# An antibody Fv against a Pelagibacterium response regulator receiver domain

An arginine near the target's C-terminus stood out in this site, meeting both chains of the starting antibody. The target was a response regulator receiver domain-containing protein from Pelagibacterium, possibly one domain of it. All structures and binding effects described here are computed predictions, not measurements.

Target: MDVSAGMLAGKRVLVVEDEVMIAYDVAASLTEAGALVVGPCTTVEQAYTVAQTEEIDVALLDVDVAGREVFPVAEVLDRRRIAFMFYTGRPQRERLTADFAHAPVCTKPVRLETLVEALAVLARVPA

Starting Fv: VH: QVQLQQWGAGLLKPSETLSLTCGVYGESLAGYIWSWVRQPPGKRLEWIGEIYYRRNPLYHPSLKSRVTISLDMSKNQFSLNLTSVTAADTAVYFCARSEILEGFGFHPWGQGTLVTVSS VL: DIQMTQSPSFVSASVGDRVTITCRASQGVGSLLAWYQQKPGKAPKLVIYAADNLQSGVPSRFSGSGSGTEFTLTISSLQPEDFATYYCQHFYLTSSFGQGTKLEIK

The two are predicted to dock like this:
């Protein structure tokens, strides 16, 4: 039973994730919850351009994306006042606690319903 | 241990502005949602609104024309302003904290401030 | 606006009794629901978060269950300190509280 259906109805959700199976599963769950998925972006360069130009209500960011760190993307989102959270297998990063303490960090793996609900809370107020 | 303490004037006349401040001790304002809740005497709790660092505040629709919630990062405080008060705004006002990932519930709460609006 | 309706509004019970309180949401809120205990003159105290997780420091006789639109709070064996008013709260879109359930000693 999908208790999170519709929880992201009408919300534009940026996904930055380079692992194909993870990106697919996340995008499918977000779409099932009613979101319009922006991306998934598989490189920091793609995500950076998208973060600067697209309408985004909330973002889900992996920290390590195709051999680079996502933090330039997170900085763009902060300047635009767009809420985001990190979803990563490697949560022990100095930048997360030093520069991004205001963003939730979710350690992989977690049930996708948990991500949907956290994103729904973050997306309550658009940028 | 995180603690919330509130202060502000408790007695107002109609048409004045209610102004309360909540001081946060033991952690930074960043990373949490900060809320105001009120409880008229003998009645249910009413959520007023919330604020999250680097985001716009969210208000209950019935109050949004009169309410402002703000953060002061340098003082580690957040505040409530409610304009044009009437007797219907008489209540105990609470500040509270919530987390996004694990505790969508409010914990801890401030001690509460009784605000009475009289003629 | 999502309406939260609690039932019953009032419970009269004895120490040792099992009590169940129900909260219904007018539309689905996932697991974004909390339960609070409030005693007169005090701030509410968080009992259950995320529908079924026991808050630290709360006795294990308290439990929560449910998802979507229907949730329950259960106290398995009432103690004297459990007599209070209980509220549910949702956190989807905006937030609102149920009307409360007053639990009194019989």
């Amino acid at each position: 039973m999908d208790v999170s259906a519709g929880m992201l109805a009408g919300k534009r959700v940026l996904v930055v994730e380079d692992e194909v199976m993870i990106a697919y599963d996340v995008a499918a769950s977000l779409t099932e919850a009613g979101a319009l998925v922006v991306g998934p972006c598989t490189t920091v360069e793609q995500a950076y351009t998208v973060a600067q130009t697209e309408e985004i209500d909330v973002a889900l960011l992996d920290v390590d994306v195709a051999g680079r760190e996502v933090f330039p993307v997170a900085e763009v989102l902060d300047r635009r006042r767009i809420a985001f959270m990190f979803y990563t297998g490697r949560p022990q990063r100095e930048r997360l606690t030093a520069d991004f303490a205001h963003a939730p960090v979710c350690t992989k793996p977690v049930r996708l319903e948990t991500l949907v609900e956290a994103l729904a809370v973050l997306a309550r107020v658009p940028a | 241990q995180v603690q919330l303490q509130q202060w502000g004037a408790g007695l107002l006349k109609p048409s004045e502005t209610l102004s309360l401040t909540c001081g946060v001790y033991g952690e930074s304002l960043a990373g949490y949602i900060w809320s105001w809740v009120r409880q008229p005497p003998g009645k249910r709790l009413e959520w007023i609104g919330e604020i999250y660092y680097r985001r716009n505040p969210l208000y209950h629709p019935s109050l949004k024309s009169r309410v402002t919630i703000s953060l002061d990062m340098s003082k580690n405080q957040f505040s409530l302003n409610l304009t044009s008060v009437t007797a219907a705004d008489t209540a105990v006002y609470f500040c509270a904290r919530s987390e996004i990932l694990e505790g969508f519930g409010f914990h801890p709460w401030g001690q509460g401030t009784l605000v009475t609006v009289s003629s | 606006d999502i309406q939260m309706t609690q039932s019953p509004s009032f419970v009269s019970a004895s120490v040792g009794d099992r009590v169940t309180i129900t909260c219904r949401a007018s539309q689905g809120v996932g697991s974004l629901l909390a339960w609070y205990q409030q005693k007169p003159g005090k701030a509410p105290k968080l009992v259950i978060y995320a529908a079924d997780n026991l808050q630290s420091g709360v006795p294990s006789r308290f439990s929560g269950s449910g998802s979507g639109t229907e949730f329950t709070l259960t106290i398995s064996s009432l103690q004297p300190e459990d007599f209070a008013t209980y509220y549910c709260q949702h956190f989807y879109l905006t937030s609102s509280f149920g009307q409360g359930t007053k639990l009194e000693i019989k």

Numbering runs sequentially along each chain. The arginine, target Arg124, formed a salt bridge with heavy-chain Glu50 and hydrogen bonds with the backbone of light-chain CDR3. Each trial was built on and compared with the baseline, the best design up to that point.

## Heavy-chain CDR1 and CDR2

Trial 1 made heavy-chain Tyr52Leu/Arg55Gln. Tyr52 had packed against target His102 and Leu122 and hydrogen-bonded to the His102 backbone. Arg55 had formed a salt bridge with target Asp78, lain along Arg81, Ile82 and Ala83, and bonded to the Ile82 backbone. With both edits installed, the binder was predicted to be about equivalent, and the baseline stood. Leu52 only grazed its neighbours, while Gln55 made backbone-mediated hydrogen bonds with target Arg81 and Ala83, possibly offsetting the losses.

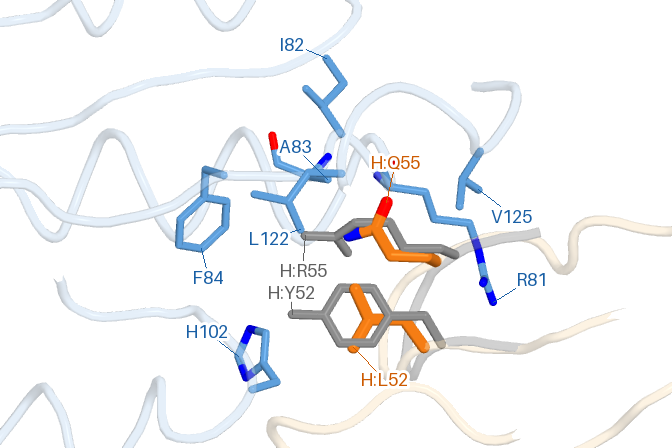
Heavy-chain Tyr52Leu/Arg55Gln near target Arg81, Ala83, His102 and Leu122, with old side chains gray, new ones orange and target residues blue. Throughout, dashed lines are the polar contacts of just the one model drawn; a bond that most other predictions lack is treated as absent in the text.

Trial 2 made heavy-chain Gly31Ser/Tyr52Asp. Gly31 had brushed target Ala101 and His102, and Tyr52 held the contacts just described. The variant was classed as lowering predicted affinity and was dropped. Ser31 hardly reached Ala101, Asp52 made no lasting contact, and heavy-chain Ala30 and Arg55 also lost interactions. A short, charged side chain may suit the area around target Leu122 less than tyrosine or leucine, though neither edit was isolated.

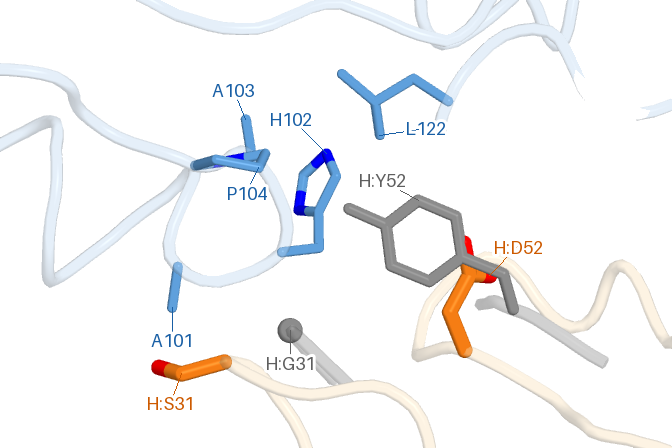
Heavy-chain Gly31Ser/Tyr52Asp beside target Ala101, His102 and Leu122.

Trial 3 made heavy-chain Arg55Tyr, replacing the salt-bridge partner of target Asp78. The binder's predicted hold on the target was stronger, and this became the baseline. Tyr55 gave up the polar bonds but kept packing on target Arg81, Ile82 and Ala83 and added Val125. Covering nonpolar surface with a ring was probably worth more than the salt bridge, and it removed a positive charge beside Arg81.

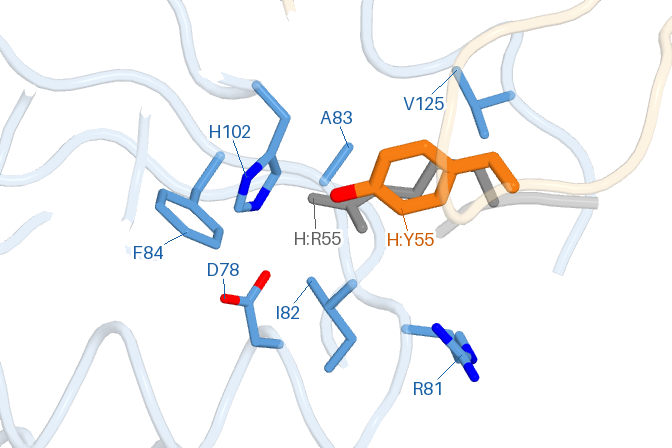
Heavy-chain Arg55Tyr among target Asp78, Arg81, Ile82, Ala83 and Val125.

Trial 4 made heavy-chain Ile33Tyr, where the isoleucine had just reached target Val121. With tyrosine installed, the binder was expected to be inferior, and the edit was discarded. Tyr33 packed on target Val121 and Val125, and heavy-chain Ala30 gained Ala101. These gains did not explain the result; the ring may have crowded the site or buried its hydroxyl without a partner.

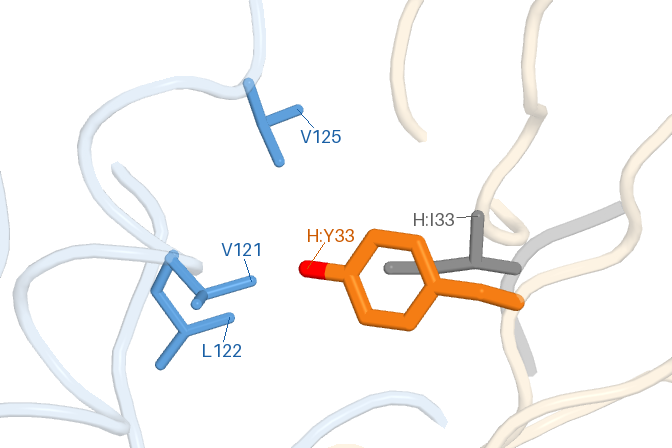
Heavy-chain Ile33Tyr facing target Val121, Leu122 and Val125.

Trial 5 combined heavy-chain Tyr55Trp with light-chain Ser31Asn. Tyr55 had covered target Arg81 to Ala83 and Val125, and Ser31 had hydrogen-bonded through its backbone to target Glu117. The pair was computed to lower affinity and was not kept. Trp55 left Ile82 and spread to Phe84, His102 and Leu122, while Asn31 still bonded to Glu117. The indole may have been too large, but the asparagine could equally have been responsible.

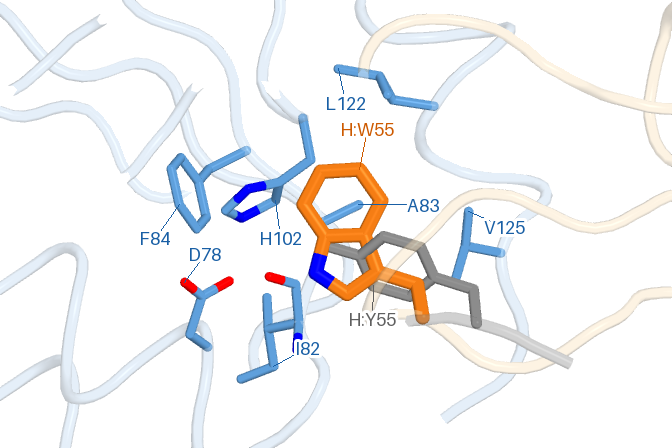
Heavy-chain Tyr55Trp near target Ile82, Phe84, His102, Leu122 and Val125.

## Around target Arg124 and His102

Trial 6 made light-chain Leu33Phe/Ser95Thr. Leu33 had no stable target contact, and Ser95 had only skimmed target Arg124. The modelled hold was stronger, and both edits joined the baseline. Thr95 hydrogen-bonded to Arg124, as did the backbone of light-chain Thr94, although heavy-chain Asn56 stopped packing on target Pro126. Branched threonine may have positioned its hydroxyl better for the arginine. Phe33 stayed clear of the target but could have helped by supporting the loops.

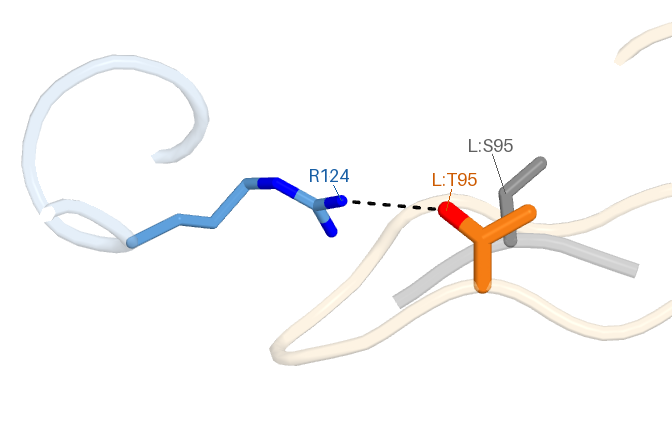
Light-chain Ser95Thr beside target Arg124.

Trial 7 combined heavy-chain Gly31Asn with light-chain Thr94Ser. Gly31 had lain at the edge of target Ala101 and His102, and the Thr94 backbone had bonded to target Arg124. With these installed, the binder was predicted to be inferior, leaving the baseline unchanged. Asn31 and heavy-chain Tyr53 now packed on His102, and Ser94 kept the backbone bond, so the contacts offered no explanation. Either glycine's conformational freedom or threonine's branching may have mattered to loop shape.

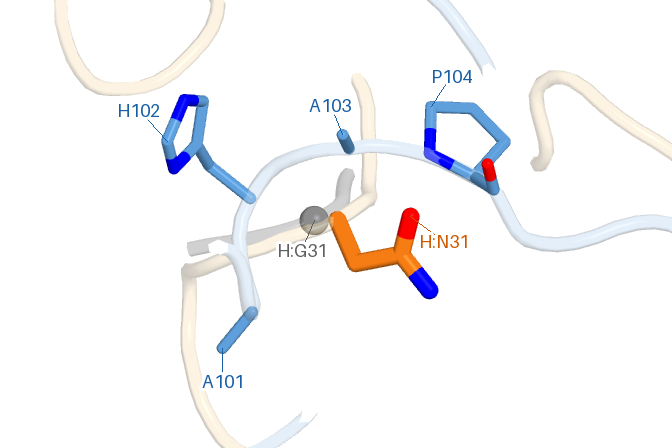
Heavy-chain Gly31Asn near target Ala101 and His102.

Trial 8 made heavy-chain Ala30Ser, at a residue resting on target His102. The variant was rated as roughly preserving predicted affinity and was not adopted. Ser30 packed in the same place, and the heavy-chain Arg54 backbone gained a bond to target Arg81. Either small side chain apparently sufficed.

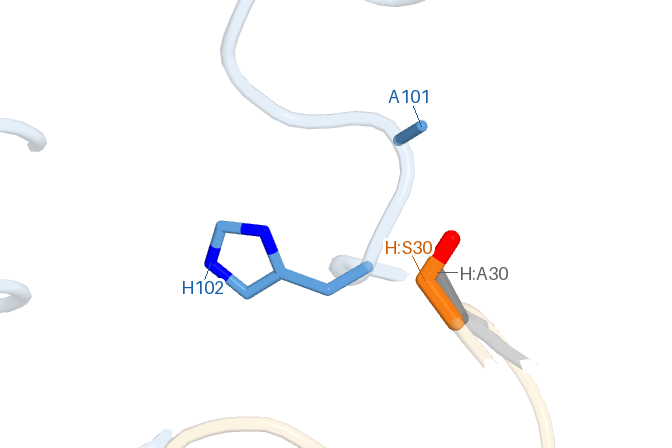
Heavy-chain Ala30Ser next to target Ala101 and His102.

## The target's N-terminal stretch and C-terminal tail

Trial 9 combined heavy-chain Glu99Gly with light-chain Val29Ile. Glu99 had no persistent target contact, and Val29 had grazed target Met7. The predicted hold was essentially unchanged, and neither edit was carried forward. Gly99 brushed target Val121 and Ile29 remained marginal to Met7, probably too little contact to matter.

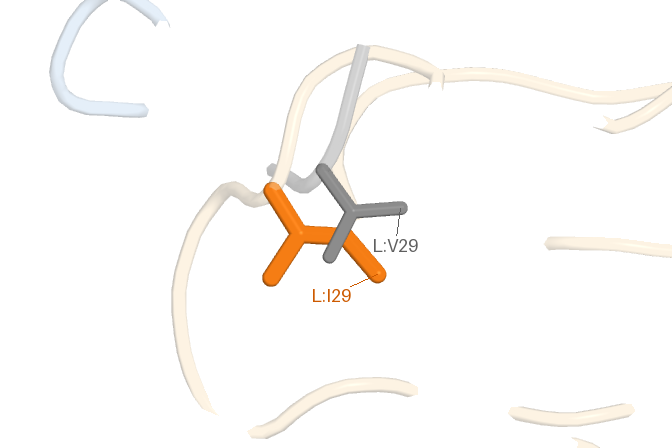
Light-chain Val29Ile, with no target residue near enough to draw.

Trial 10 combined heavy-chain Asn56Gly with light-chain Tyr92Leu. Asn56 had hydrogen-bonded to target Arg81 and the Ala127 backbone; Tyr92 had bonded to the target Gly6 backbone and packed on Met7. With both installed, the model predicted an inferior binder, which was set aside. Leu92 kept the Met7 packing, but Gly56 only skirted Arg81 and Pro126. Neither could make side-chain hydrogen bonds, a likely cost at one or both positions.

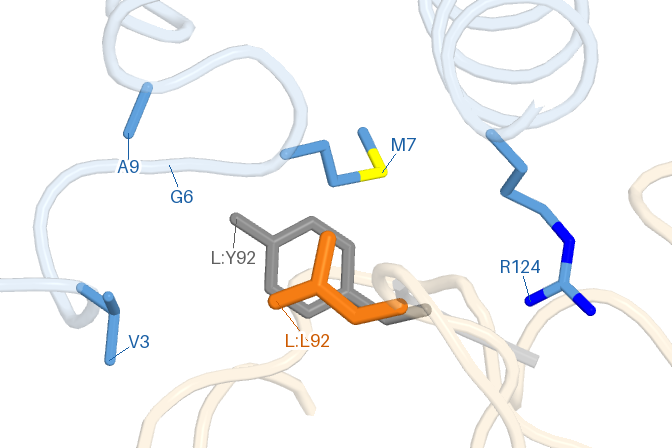
Light-chain Tyr92Leu near target Gly6 and Met7.

Trial 11 combined heavy-chain Leu58Tyr with light-chain Leu93Pro. Leu58 had packed on target Arg124 and Pro126, and the Leu93 backbone had bonded to Arg124. The variant was computed to be affinity-lowering and was dropped. Both new residues kept those contacts, and some packing appeared elsewhere. However, light-chain Thr94 and Thr95 lost their Arg124 bonds, and heavy-chain Tyr55 lost target Val125. The rigid proline or the bulkier tyrosine may have disturbed the arginine's surroundings.

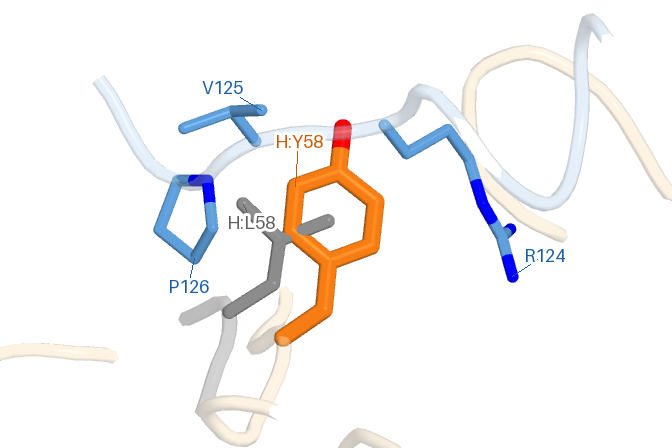
Heavy-chain Leu58Tyr against target Arg124, Val125 and Pro126.

## Heavy-chain CDR3

Trial 12 made heavy-chain Ile100Thr. The isoleucine had packed on target Pro104, Ala118, Val121 and Leu122. The modelled hold was about the same, and Ile100 was retained. Thr100 made only glancing contacts, while the bond to target Arg81 passed from heavy-chain Asn56 to the Arg54 backbone. Filling this hydrophobic patch evidently mattered less than its appearance suggested.

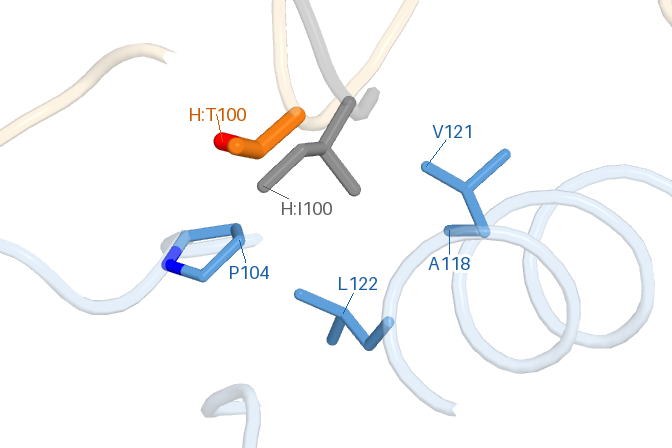
Heavy-chain Ile100Thr over target Pro104, Ala118, Val121 and Leu122.

Trial 13 made heavy-chain Glu99Gly/Phe104Lys. Glu99 had stayed off the target, while Phe104 had packed on target Val121. With these installed, the binder was predicted to be superior and became the baseline. Gly99 lightly touched Val121 and Lys104 made no lasting contact, so the contacts did not account for the gain. Glu99Gly had appeared in a neutral pair in trial 9, hinting that the lysine or the combination mattered, perhaps through loop shape or charge.

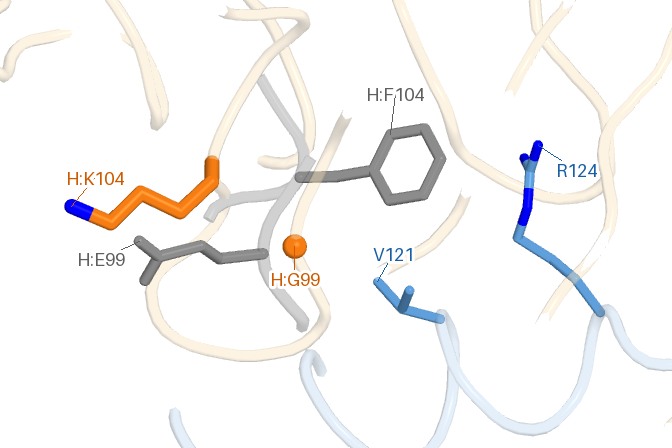
Heavy-chain Glu99Gly/Phe104Lys near target Val121 and Arg124.

Trial 14 made heavy-chain Gly99Lys, where the glycine had grazed target Val121. The variant was classed as lowering predicted affinity, and the glycine stayed. Lys99 found no stable target contact. A second positive charge in the loop alongside heavy-chain Lys104 may have been unfavorable.

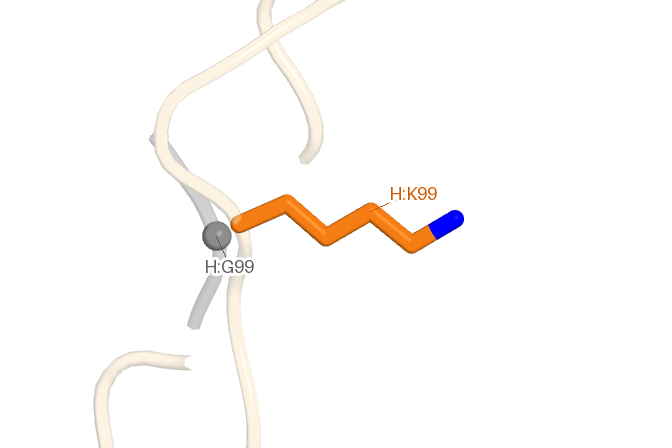
Heavy-chain Gly99Lys, with no target residue close enough to show.

## The interface as a whole

The best design came from trial 13, carrying heavy-chain Arg55Tyr/Glu99Gly/Phe104Lys and light-chain Leu33Phe/Ser95Thr. It was predicted to be far better than the start, with a confidently modelled interface.

Final Fv: VH: QVQLQQWGAGLLKPSETLSLTCGVYGESLAGYIWSWVRQPPGKRLEWIGEIYYRYNPLYHPSLKSRVTISLDMSKNQFSLNLTSVTAADTAVYFCARSGILEGKGFHPWGQGTLVTVSS VL: DIQMTQSPSFVSASVGDRVTITCRASQGVGSLFAWYQQKPGKAPKLVIYAADNLQSGVPSRFSGSGSGTEFTLTISSLQPEDFATYYCQHFYLTTSFGQGTKLEIK

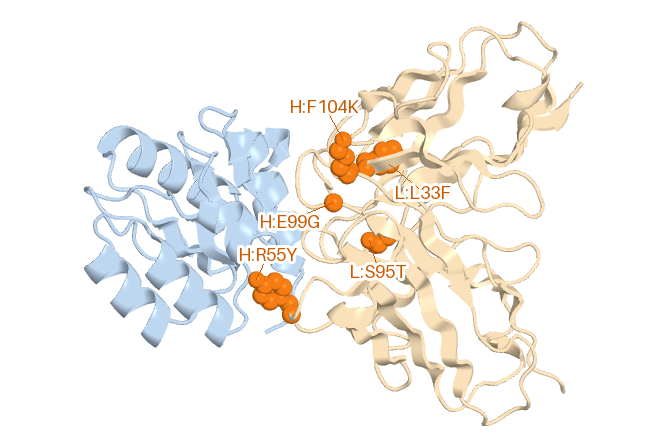
The final complex, with the target pale blue, the binder pale orange and side chains that differ from the start as orange spheres.

The predictions favored surrounding target Arg124 with polar partners: an acid at heavy-chain 50, the backbone at light-chain 91 and 94, and a threonine hydroxyl at light-chain 95. The clearest single gain was tyrosine at heavy-chain 55, covering target Arg81 to Ala83 and Val125; its predecessor's salt bridge to Asp78 was dispensable. Heavy-chain Asn56 and light-chain Tyr92 supplied hydrogen bonds to the target's two ends, and light-chain Ser31 held target Glu117. Heavy-chain Tyr52 and Ile100 and light-chain Leu32 covered the nonpolar surface around target Val121 and Leu122, though heavy-chain 100 tolerated threonine and heavy-chain 30 tolerated serine.

The predictions disfavored tyrosine at heavy-chain 33 and, with Lys104 present, lysine at heavy-chain 99. Evidence from paired edits, which is less certain, cautioned against replacing heavy-chain Gly31, placing aspartate at heavy-chain 52 or tryptophan at 55, removing the outer hydrogen bonds, or disturbing the loops around target Arg124. Added contact alone did not reliably improve predicted binding.